Tuning a minibinder against a bacterial probable molybdenum cofactor guanylyltransferase

The surface this minibinder covers on its target, a probable molybdenum cofactor guanylyltransferase from bacteria, is an exposed strand edge with a largely hydrophobic patch on either side. All structures and binding outcomes here are computed predictions, and none comes from an experiment.

Target sequence: MVWPCTGVILAGGESKRFAGRNKAFIRIGGQRNIDRLMAVYSSLFDQIVLVTNDPAAYMDVDALIVTDHYSQRSSLNGIYAGLFAAGYEYAFFAACDAPFVKPAMIACVLDHIDSKADLIVPSTDAGYEPMFAVYRKTCLPAMAWQLERDLLKIKGLFRKVRIKPVAESELRAIDPELVSFFNMNTPKDLVRAEALYRDNN

Starting binder, 73 residues: MTQEEKKEKLKEILQEIHDELYRIYGKSKNPEGMKIQIYNGALMRKRIRKNLPDEEVSDEEIVEIYEELLKKI

A model of the two together, with the target as the first chain:
Amino acid sequence: MVWPCTGVILAGGESKRFAGRNKAFIRIGGQRNIDRLMAVYSSLFDQIVLVTNDPAAYMDVDALIVTDHYSQRSSLNGIYAGLFAAGYEYAFFAACDAPFVKPAMIACVLDHIDSKADLIVPSTDAGYEPMFAVYRKTCLPAMAWQLERDLLKIKGLFRKVRIKPVAESELRAIDPELVSFFNMNTPKDLVRAEALYRDNN
Amino acid sequence: MTQEEKKEKLKEILQEIHDELYRIYGKSKNPEGMKIQIYNGALMRKRIRKNLPDEEVSDEEIVEIYEELLKKI
């Protein structure tokens, strides 16, 4: 089933680049994270946007590539750029450093799309997951206001837009361990990712 | 062909792609201080291969020339 929603992959994280390596190109189980996520997205979205500041590295990926050339690297910049280029009113966002994204978890969030909400976002004991969420184009003015003022924290957006949280119980019914929200930030995370891959294969 | 002729043909191809992409996706005003640029690498590579089948063109070269075009806009 293809959703009337743009799929956006955030690949703009540079660096430290996970010990000097591009997180998108790290292999788990022989497959690059970007390729794994592209396979999931292709089953759900007919438009895929990839946000990066290194377009030459992604020219072989079957996605619309979007960059911004400002020095301030933040998730908010990347979300704005992806939403800006979205062909649909709603766009789903995930980061390329999340190797275990389940299609059913994306579908769960998409099922909560509601014309009375601007941001549909998982809510857990750890807080919101704004890097695994649906943004509506109605978020763009509030994001632009923040970016023009160098207010780069995503949480600043939460007070300016209508949020619809997706309850943790719904998420755990699909993904009991919430592995979809696992991000590789450290070398220890890579060891854990390899263990999780082995346990599920 | 000469390298100058190659570069001019690449500029023509990439200008057409730019116009197609920005007609669809580049309509919103960027926030002050941001410069959002839009590429389609698969489309760029495919069209270059079709129109310049005997030329070697790297991804870095494609991006470099495309960014030159974007600076004029």
């Amino acid at each position: 089933m293809v959703w009337p929603c743009t799929g956006v992959i955030l690949a703009g994280g540079e660096s430290k680049r996970f010990a000097g390596r591009n997180k998108a190109f790290i292999r788990i189980g022989g497959q690059r994270n970007i390729d794994r996520l592209m396979a999931v997205y292709s089953s759900l979205f007919d438009q895929i946007v990839l946000v990066t500041n290194d377009p030459a590295a992604y020219m072989d990926v079957d996605a619309l590539i979007v960059t911004d050339h400002y020095s301030q690297r933040s998730s908010l910049n990347g979300i704005y750029a992806g939403l800006f280029a979205a062909g649909y009113e709603y766009a789903f966002f995930a980061a390329c450093d999340a190797p275990f994204v389940k299609p059913a978890m994306i579908a769960c969030v998409l099922d909560h799309i509601d014309s009375k909400a601007d941001l549909i976002v998982p809510s857990t004991d750890a807080g919101y997951e704004p890097m695994f969420a649906v943004y509506r184009k109605t978020c763009l003015p509030a994001m632009a206001w923040q970016l023009e003022r160098d207010l780069l924290k995503i949480k600043g957006l939460f007070r300016k837009v209508r949020i619809k949280p997706v309850a943790e119980s719904e998420l755990r019914a699909i993904d009991p361990e919430l592995v979809s929200f696992f991000n590789m930030n450290t070398p220890k995370d890579l060891v854990r990712a390899e263990a999780l891959y082995r346990d599920n294969n | 062909m000469t390298q100058e002729e190659k570069k001019e043909k690449l500029k023509e191809i990439l200008q057409e792609i730019h116009d197609e992409l920005y007609r669809i996706y580049g309509k919103s005003k960027n926030p002050e201080g941001m410069k959002i640029q839009i590429y389609n690498g698969a489309l760029m590579r495919k069209r270059i291969r079709k129109n310049l089948p005997d030329e070697e063109v790297s991804d870095e070269e494609i991006v470099e020339i495309y960014e030159e075009l974007l600076k004029k806009i």

The binder's strand pairs with that edge, its Lys35, Gln37 and Tyr39 making backbone hydrogen bonds to target His69, Thr67 and Ile65. On one side, binder Pro31, Met34 and Ile36 gather around target Tyr80. On the other, the binder's second and third helices surround target Met59. Each mutant is built on the current lead, initially this starting design.

In comparison to the current lead, the binder carrying Gly33Met, Lys35Thr and Ile36Trp shows a large loss of predicted affinity. It cannot be placed reliably on the target. The original Ile36, on the binder's strand, fits against target Tyr80, Ala81 and Phe84, where tryptophan may be too bulky, though the other substitutions could also contribute.

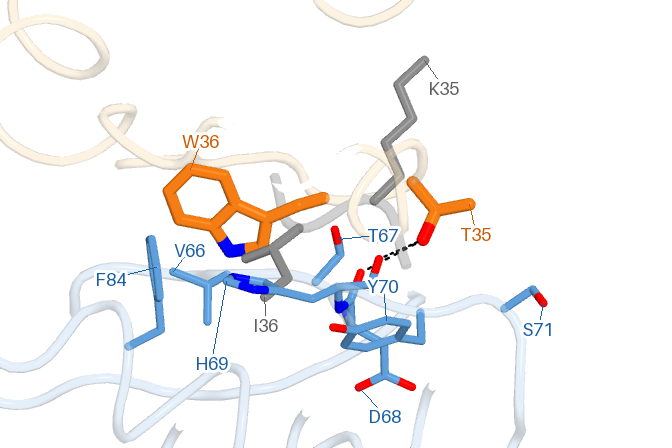
Ile36Trp and Lys35Thr near target His69, Tyr70 and Phe84, with old side chains gray, new ones orange and target residues blue. These views use one predicted model apiece and draw its polar contacts as dashes; some don't hold up in repeat predictions, and the text doesn't count them.

When Tyr25Phe, Tyr39Leu and Asp59Phe are introduced into the current lead, predicted binding is greatly weakened. No dependable complex emerges. In the lead, first-helix Tyr25 rests on target Leu64, Tyr39 covers target Pro55, Ile65 and Thr67, and third-helix Asp59 meets target Met59. With such scattered changes, the cause stays open.

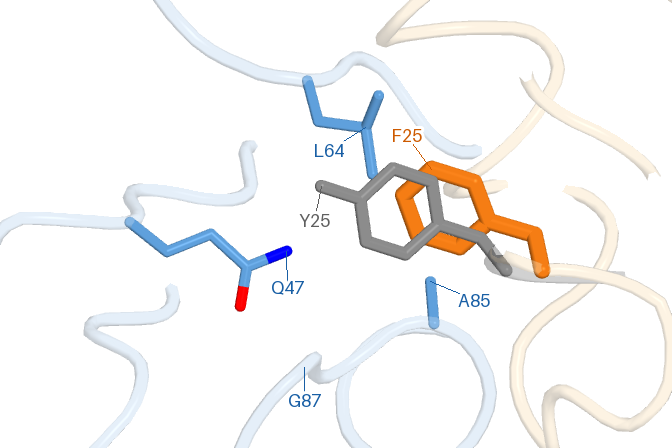
Tyr25Phe, overlaid on the earlier design's pose, near target Gln47, Leu64 and Ala85.

The verdict on Pro31Glu with Tyr39Phe is sharply reduced binding in the prediction. The binder's loop proline nestles against target Tyr80, Ala144 and Glu148, whereas glutamate finds no lasting partner, and binder Met34 loses its packing too. Phe39 keeps the backbone bond but leaves target Thr67. An acid near target Glu148, replacing a rigid ring, plausibly unsettles the loop.

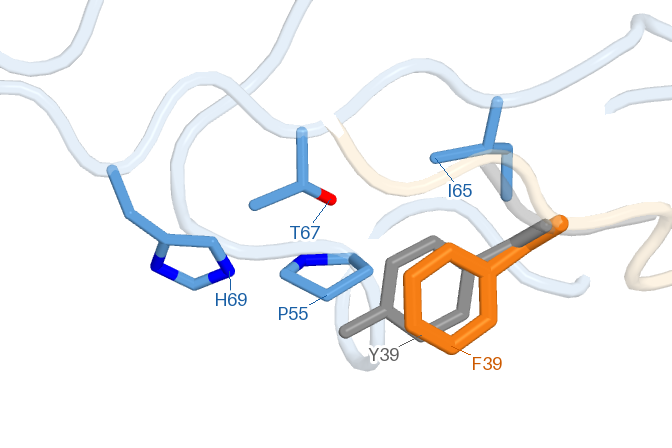
Tyr39Phe beside target Pro55, Ile65 and Thr67.

All told, the Lys35Trp and Gln37Tyr mutant is predicted to bind about as well as the lead, which stays. Tyr37 retains the backbone bond to target Thr67, but glutamine's side-chain hydrogen bonds disappear, and both positions let go of target His69. Binder Tyr25 gains a hydrogen bond to target Gln47, which may offset those losses.

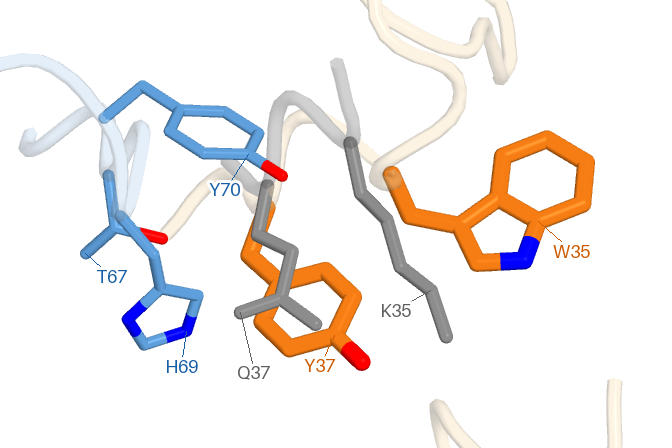
Gln37Tyr and Lys35Trp beside target Thr67, His69 and Tyr70.

Gln37Phe with Tyr39Arg: a much worse predicted binder. There is no trustworthy pose to inspect. Phenylalanine cannot reproduce glutamine's side-chain hydrogen bonds, although the previous mutant manages without them. Arginine replaces the ring lying on target Pro55 and Ile65 with a flexible, charged group, probably a poor match for that nonpolar spot.

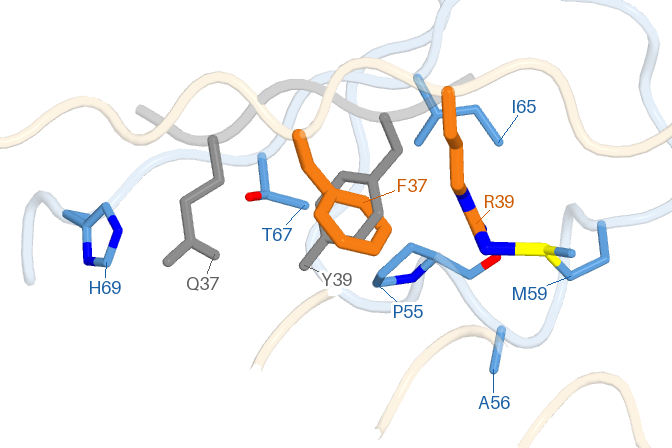
Tyr39Arg and Gln37Phe near target Pro55, Ile65, Thr67 and His69.

With Lys35Trp and Asp59Leu, computed binding comes out far weaker than for the current lead. The binder's placement becomes uncertain. Since Trp35 is tolerated alongside Tyr37, suspicion falls on Leu59 in the binder's third helix, though the backgrounds differ. Facing target Met59 does not necessarily mean a position needs a greasier side chain.

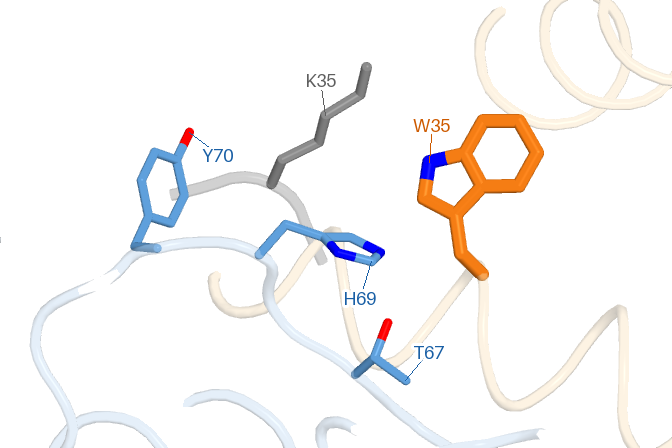
Lys35Trp, overlaid on the earlier design's pose, near target Thr67, His69 and Tyr70.

Compared with the current lead, the binder carrying Met34Tyr, Tyr39Phe and Met44Val loses predicted affinity. In the loop, Tyr34 keeps methionine's partners, reaches target Leu147 and hydrogen bonds to the backbone of target Asn77. However, the shorter Val44 in the second helix only grazes target Met59, and binder Val63 and Arg45 lose packing on target Met59 and Asp60, respectively. Losses on this flank may outweigh gains on the other.

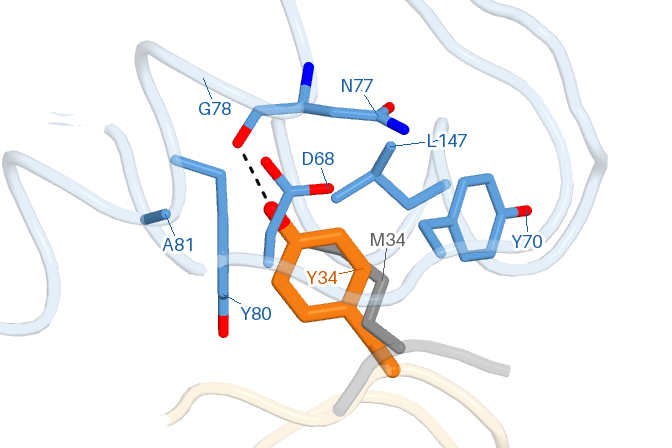
Met34Tyr among target Asp68, Tyr70, Asn77, Tyr80 and Leu147.

When Tyr39Phe and Gly41Pro are introduced, predicted binding is essentially unchanged, so neither is kept. Phe39 preserves the tyrosine's contacts, suggesting the hydroxyl is dispensable here. In the second helix, Pro41 settles against target Met59 and Ile65, where glycine offered almost nothing. Binder Met44 and Arg45 give up some packing, perhaps cancelling the benefit.

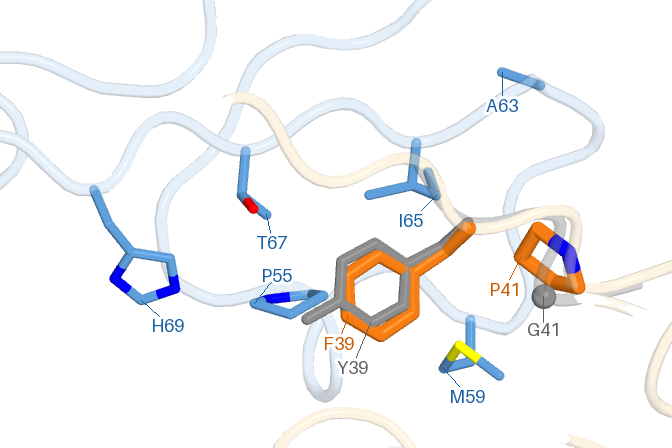
Tyr39Phe and Gly41Pro beside target Pro55, Met59 and Ile65.

The computed verdict on Ser28Asn, Met34Glu and Asp59Asn is reduced binding. Loop residue Asn28 still touches target Phe84, and Asn59 adds contact with target Ala56 and a hydrogen bond to target Asp60. Glu34, however, abandons methionine's place among target Asp68, Tyr70 and Tyr80. That seems the likeliest cost, since a carboxylate is ill suited to aromatic surroundings beside another acid.

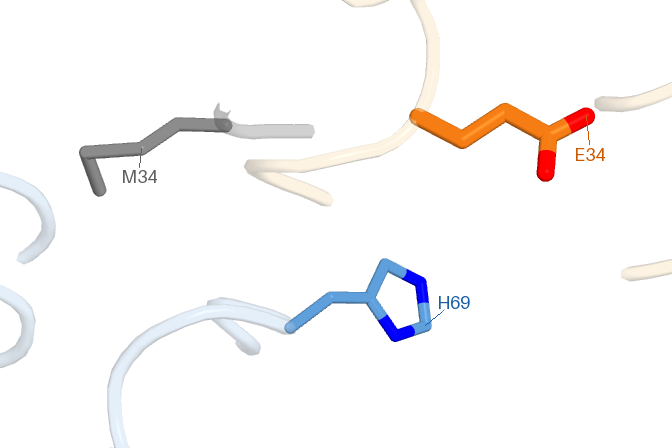
Met34Glu near target His69, with the old binder overlaid on the new pose.

Overall, the Lys29Gly, Gly33Leu and Gln37Phe mutant is expected to bind far more weakly. The binder shifts, Phe37 loses the strand pairing with target Thr67, and binder Pro31 leaves target Tyr80 and Ala144. Gly29 makes no consistent contact, while Leu33 only brushes target Thr67 and Asp68. Adding one glycine and removing another may reshape the loop leading into the strand.

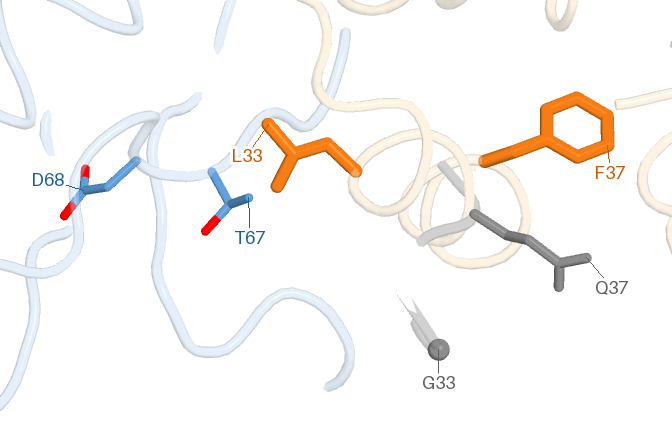
Gln37Phe and Gly33Leu near target Thr67 and Asp68, with the old binder overlaid on the new pose.

Gln37Tyr with Gly41Pro: a better predicted binder, and the new lead. Tyr37 holds the backbone bond to target Thr67 and lies against target His69, while Pro41 again meets target Met59 and Ile65. Binder Ile38 and Asn40 gain packing on target Val66 and Leu64, and binder Tyr25 bonds to target Gln47, although binder Tyr39, Met44 and Arg45 shed some contact. Each substitution has appeared in a neutral mutant, so the gain may depend on their pairing. Both carry forward.

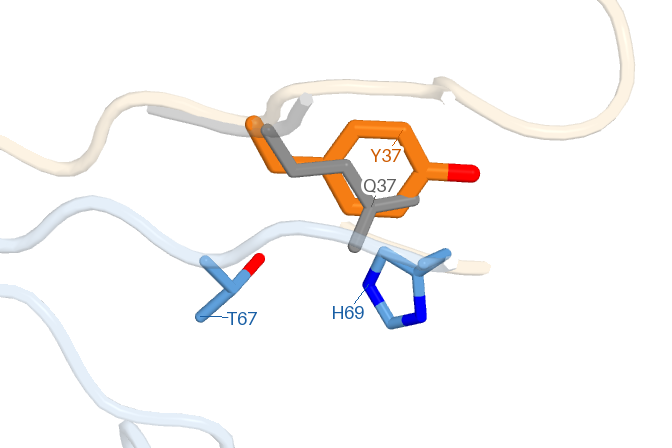
Gln37Tyr beside target Thr67 and His69.

With Tyr37Phe, Tyr39Arg and Pro41Phe, modelled binding comes out much weaker than for this new lead. Phe41 still reaches target Met59, but the backbone bonds to target Thr67 and Ile65 vanish, and Arg39 has no stable partner. Even the distant binder Pro31 loses packing, which suggests that disturbing the strand loosens the wider interface.

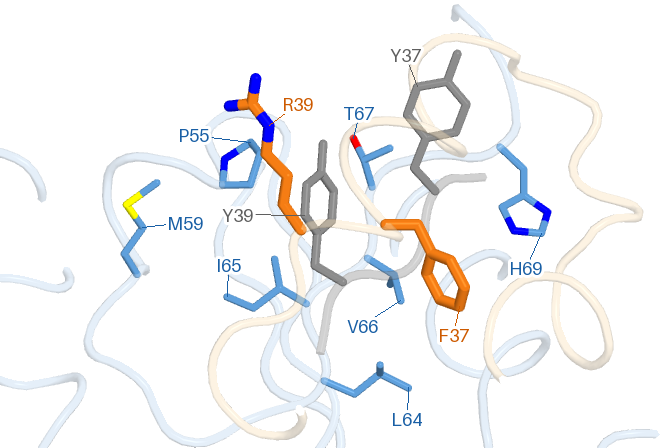
Tyr39Arg and Tyr37Phe near target Pro55, Leu64, Ile65 and Thr67.

Relative to the current lead, the binder carrying Lys35Arg and Tyr39Arg shows a steep drop in predicted affinity. No convincing bound arrangement is found. Lys35Arg is conservative, at a position that binds target His69 through its backbone, so losing the aromatic ring over target Pro55 and Ile65 is the more probable cause.

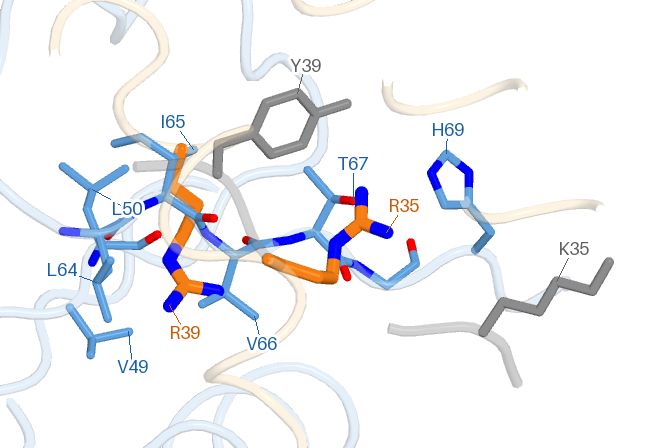
Tyr39Arg and Lys35Arg, overlaid on the earlier design's pose, along target Leu64 to His69.

When Pro41Trp, Arg45Trp and Asp59Phe go into the current lead, predicted binding is severely weakened. All three original residues contact target Met59, with Arg45 also hydrogen bonding to its backbone. Three large rings could overcrowd that site, but the modelled complex is too uncertain to confirm it.

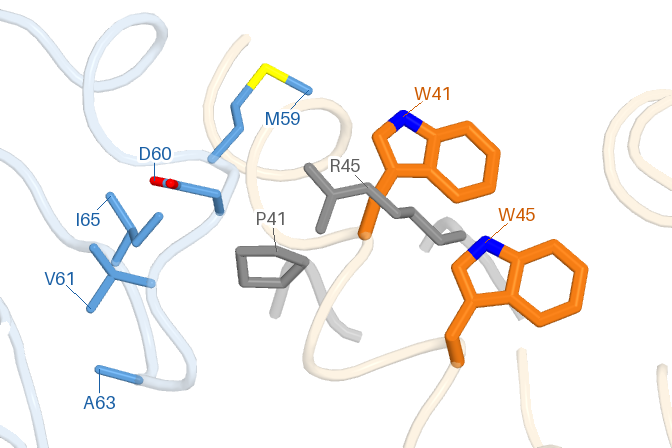
Pro41Trp and Arg45Trp near target Met59, Asp60 and Ile65.

The verdict on Glu32Tyr with Gly33Asp is roughly unchanged predicted binding, and the lead stays. Both loop positions previously just skimmed the target. Now Tyr32 lies against target Tyr70, Tyr80 and Leu147, and Asp33 hydrogen bonds to target Tyr80. Meanwhile binder Tyr25, Asn30 and Pro31 lose packing on target Leu64, Phe84 and Tyr80, respectively, so the binder seems to be trading contacts.

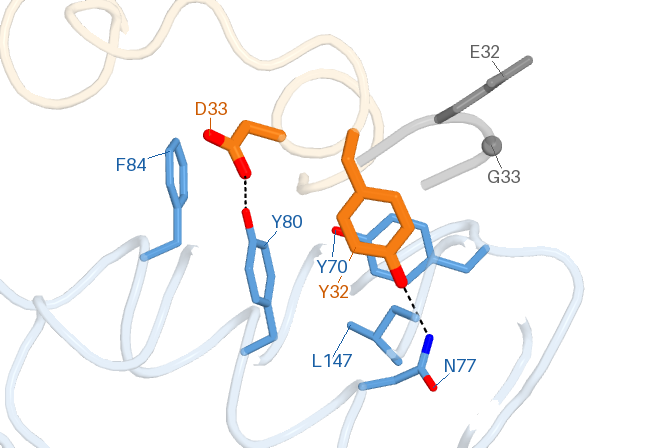
Glu32Tyr and Gly33Asp near target Tyr70, Tyr80, Phe84 and Leu147, with the old binder overlaid on the new pose.

All told, the Ser28Asn, Asn30Pro and Asp59Asn mutant is predicted to bind more strongly, and becomes the lead. Asn28 sits more closely on target Phe84 than serine did, Pro30 keeps its position's contact with that ring, and Asn59 spans target Ala56 and Met59. Some contacts lapse, including binder Tyr25's bond to target Gln47. Proline may stiffen the loop, and Asn59 removes a negative charge near target Asp60, but no effect is isolated. Both asparagines also occur in the weaker Met34Glu mutant, which adds to the suspicion on that glutamate.

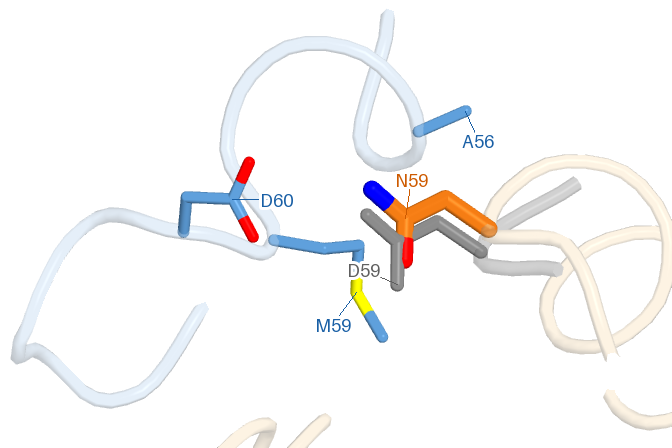
Asp59Asn beside target Ala56, Met59 and Asp60.

This mutant is the best design overall. It carries Ser28Asn, Asn30Pro, Gln37Tyr, Gly41Pro and Asp59Asn, and is predicted to bind far better than the start, with a confidently modelled interface.

Final sequence: MTQEEKKEKLKEILQEIHDELYRIYGKNKPPEGMKIYIYNPALMRKRIRKNLPDEEVSNEEIVEIYEELLKKI

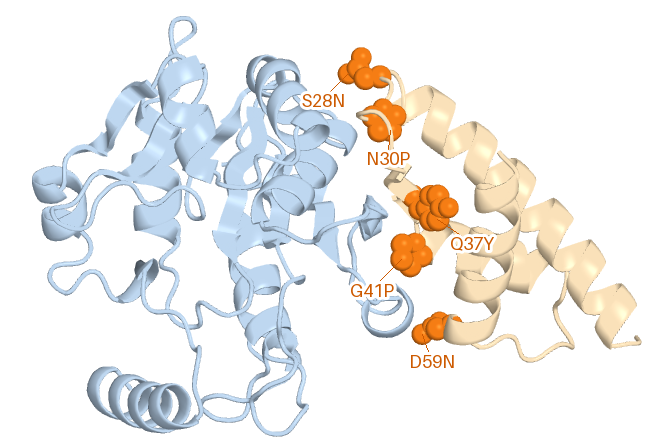
The whole final complex, with the target pale blue, the binder pale orange and the side chains that differ from the start as orange spheres.

The predictions favor a binder whose positions 35, 37 and 39 pair by backbone with target His69, Thr67 and Ile65. They prefer an aromatic ring at binder position 39, over target Pro55 and Ile65, and tyrosine at 37 together with proline at 41. Around target Tyr80 and Phe84, they favor nonpolar side chains of modest size, as in binder Pro31, Met34 and Ile36, with Asn28 and Pro30 alongside. Around target Met59, the preferred binder set is compact Pro41 and neutral Asn59, supported by Arg45, Ile62 and Val63.

Because every mutant combines substitutions, the things to avoid are inferences. On the binder, the predictions argue against arginine at 39, phenylalanine at 37, glutamate at 31 or 34, large rings at 36 or 41, and bulky hydrophobic residues at 33 or 59. They favor adding contacts while the strand stays paired and both flanking patches stay covered.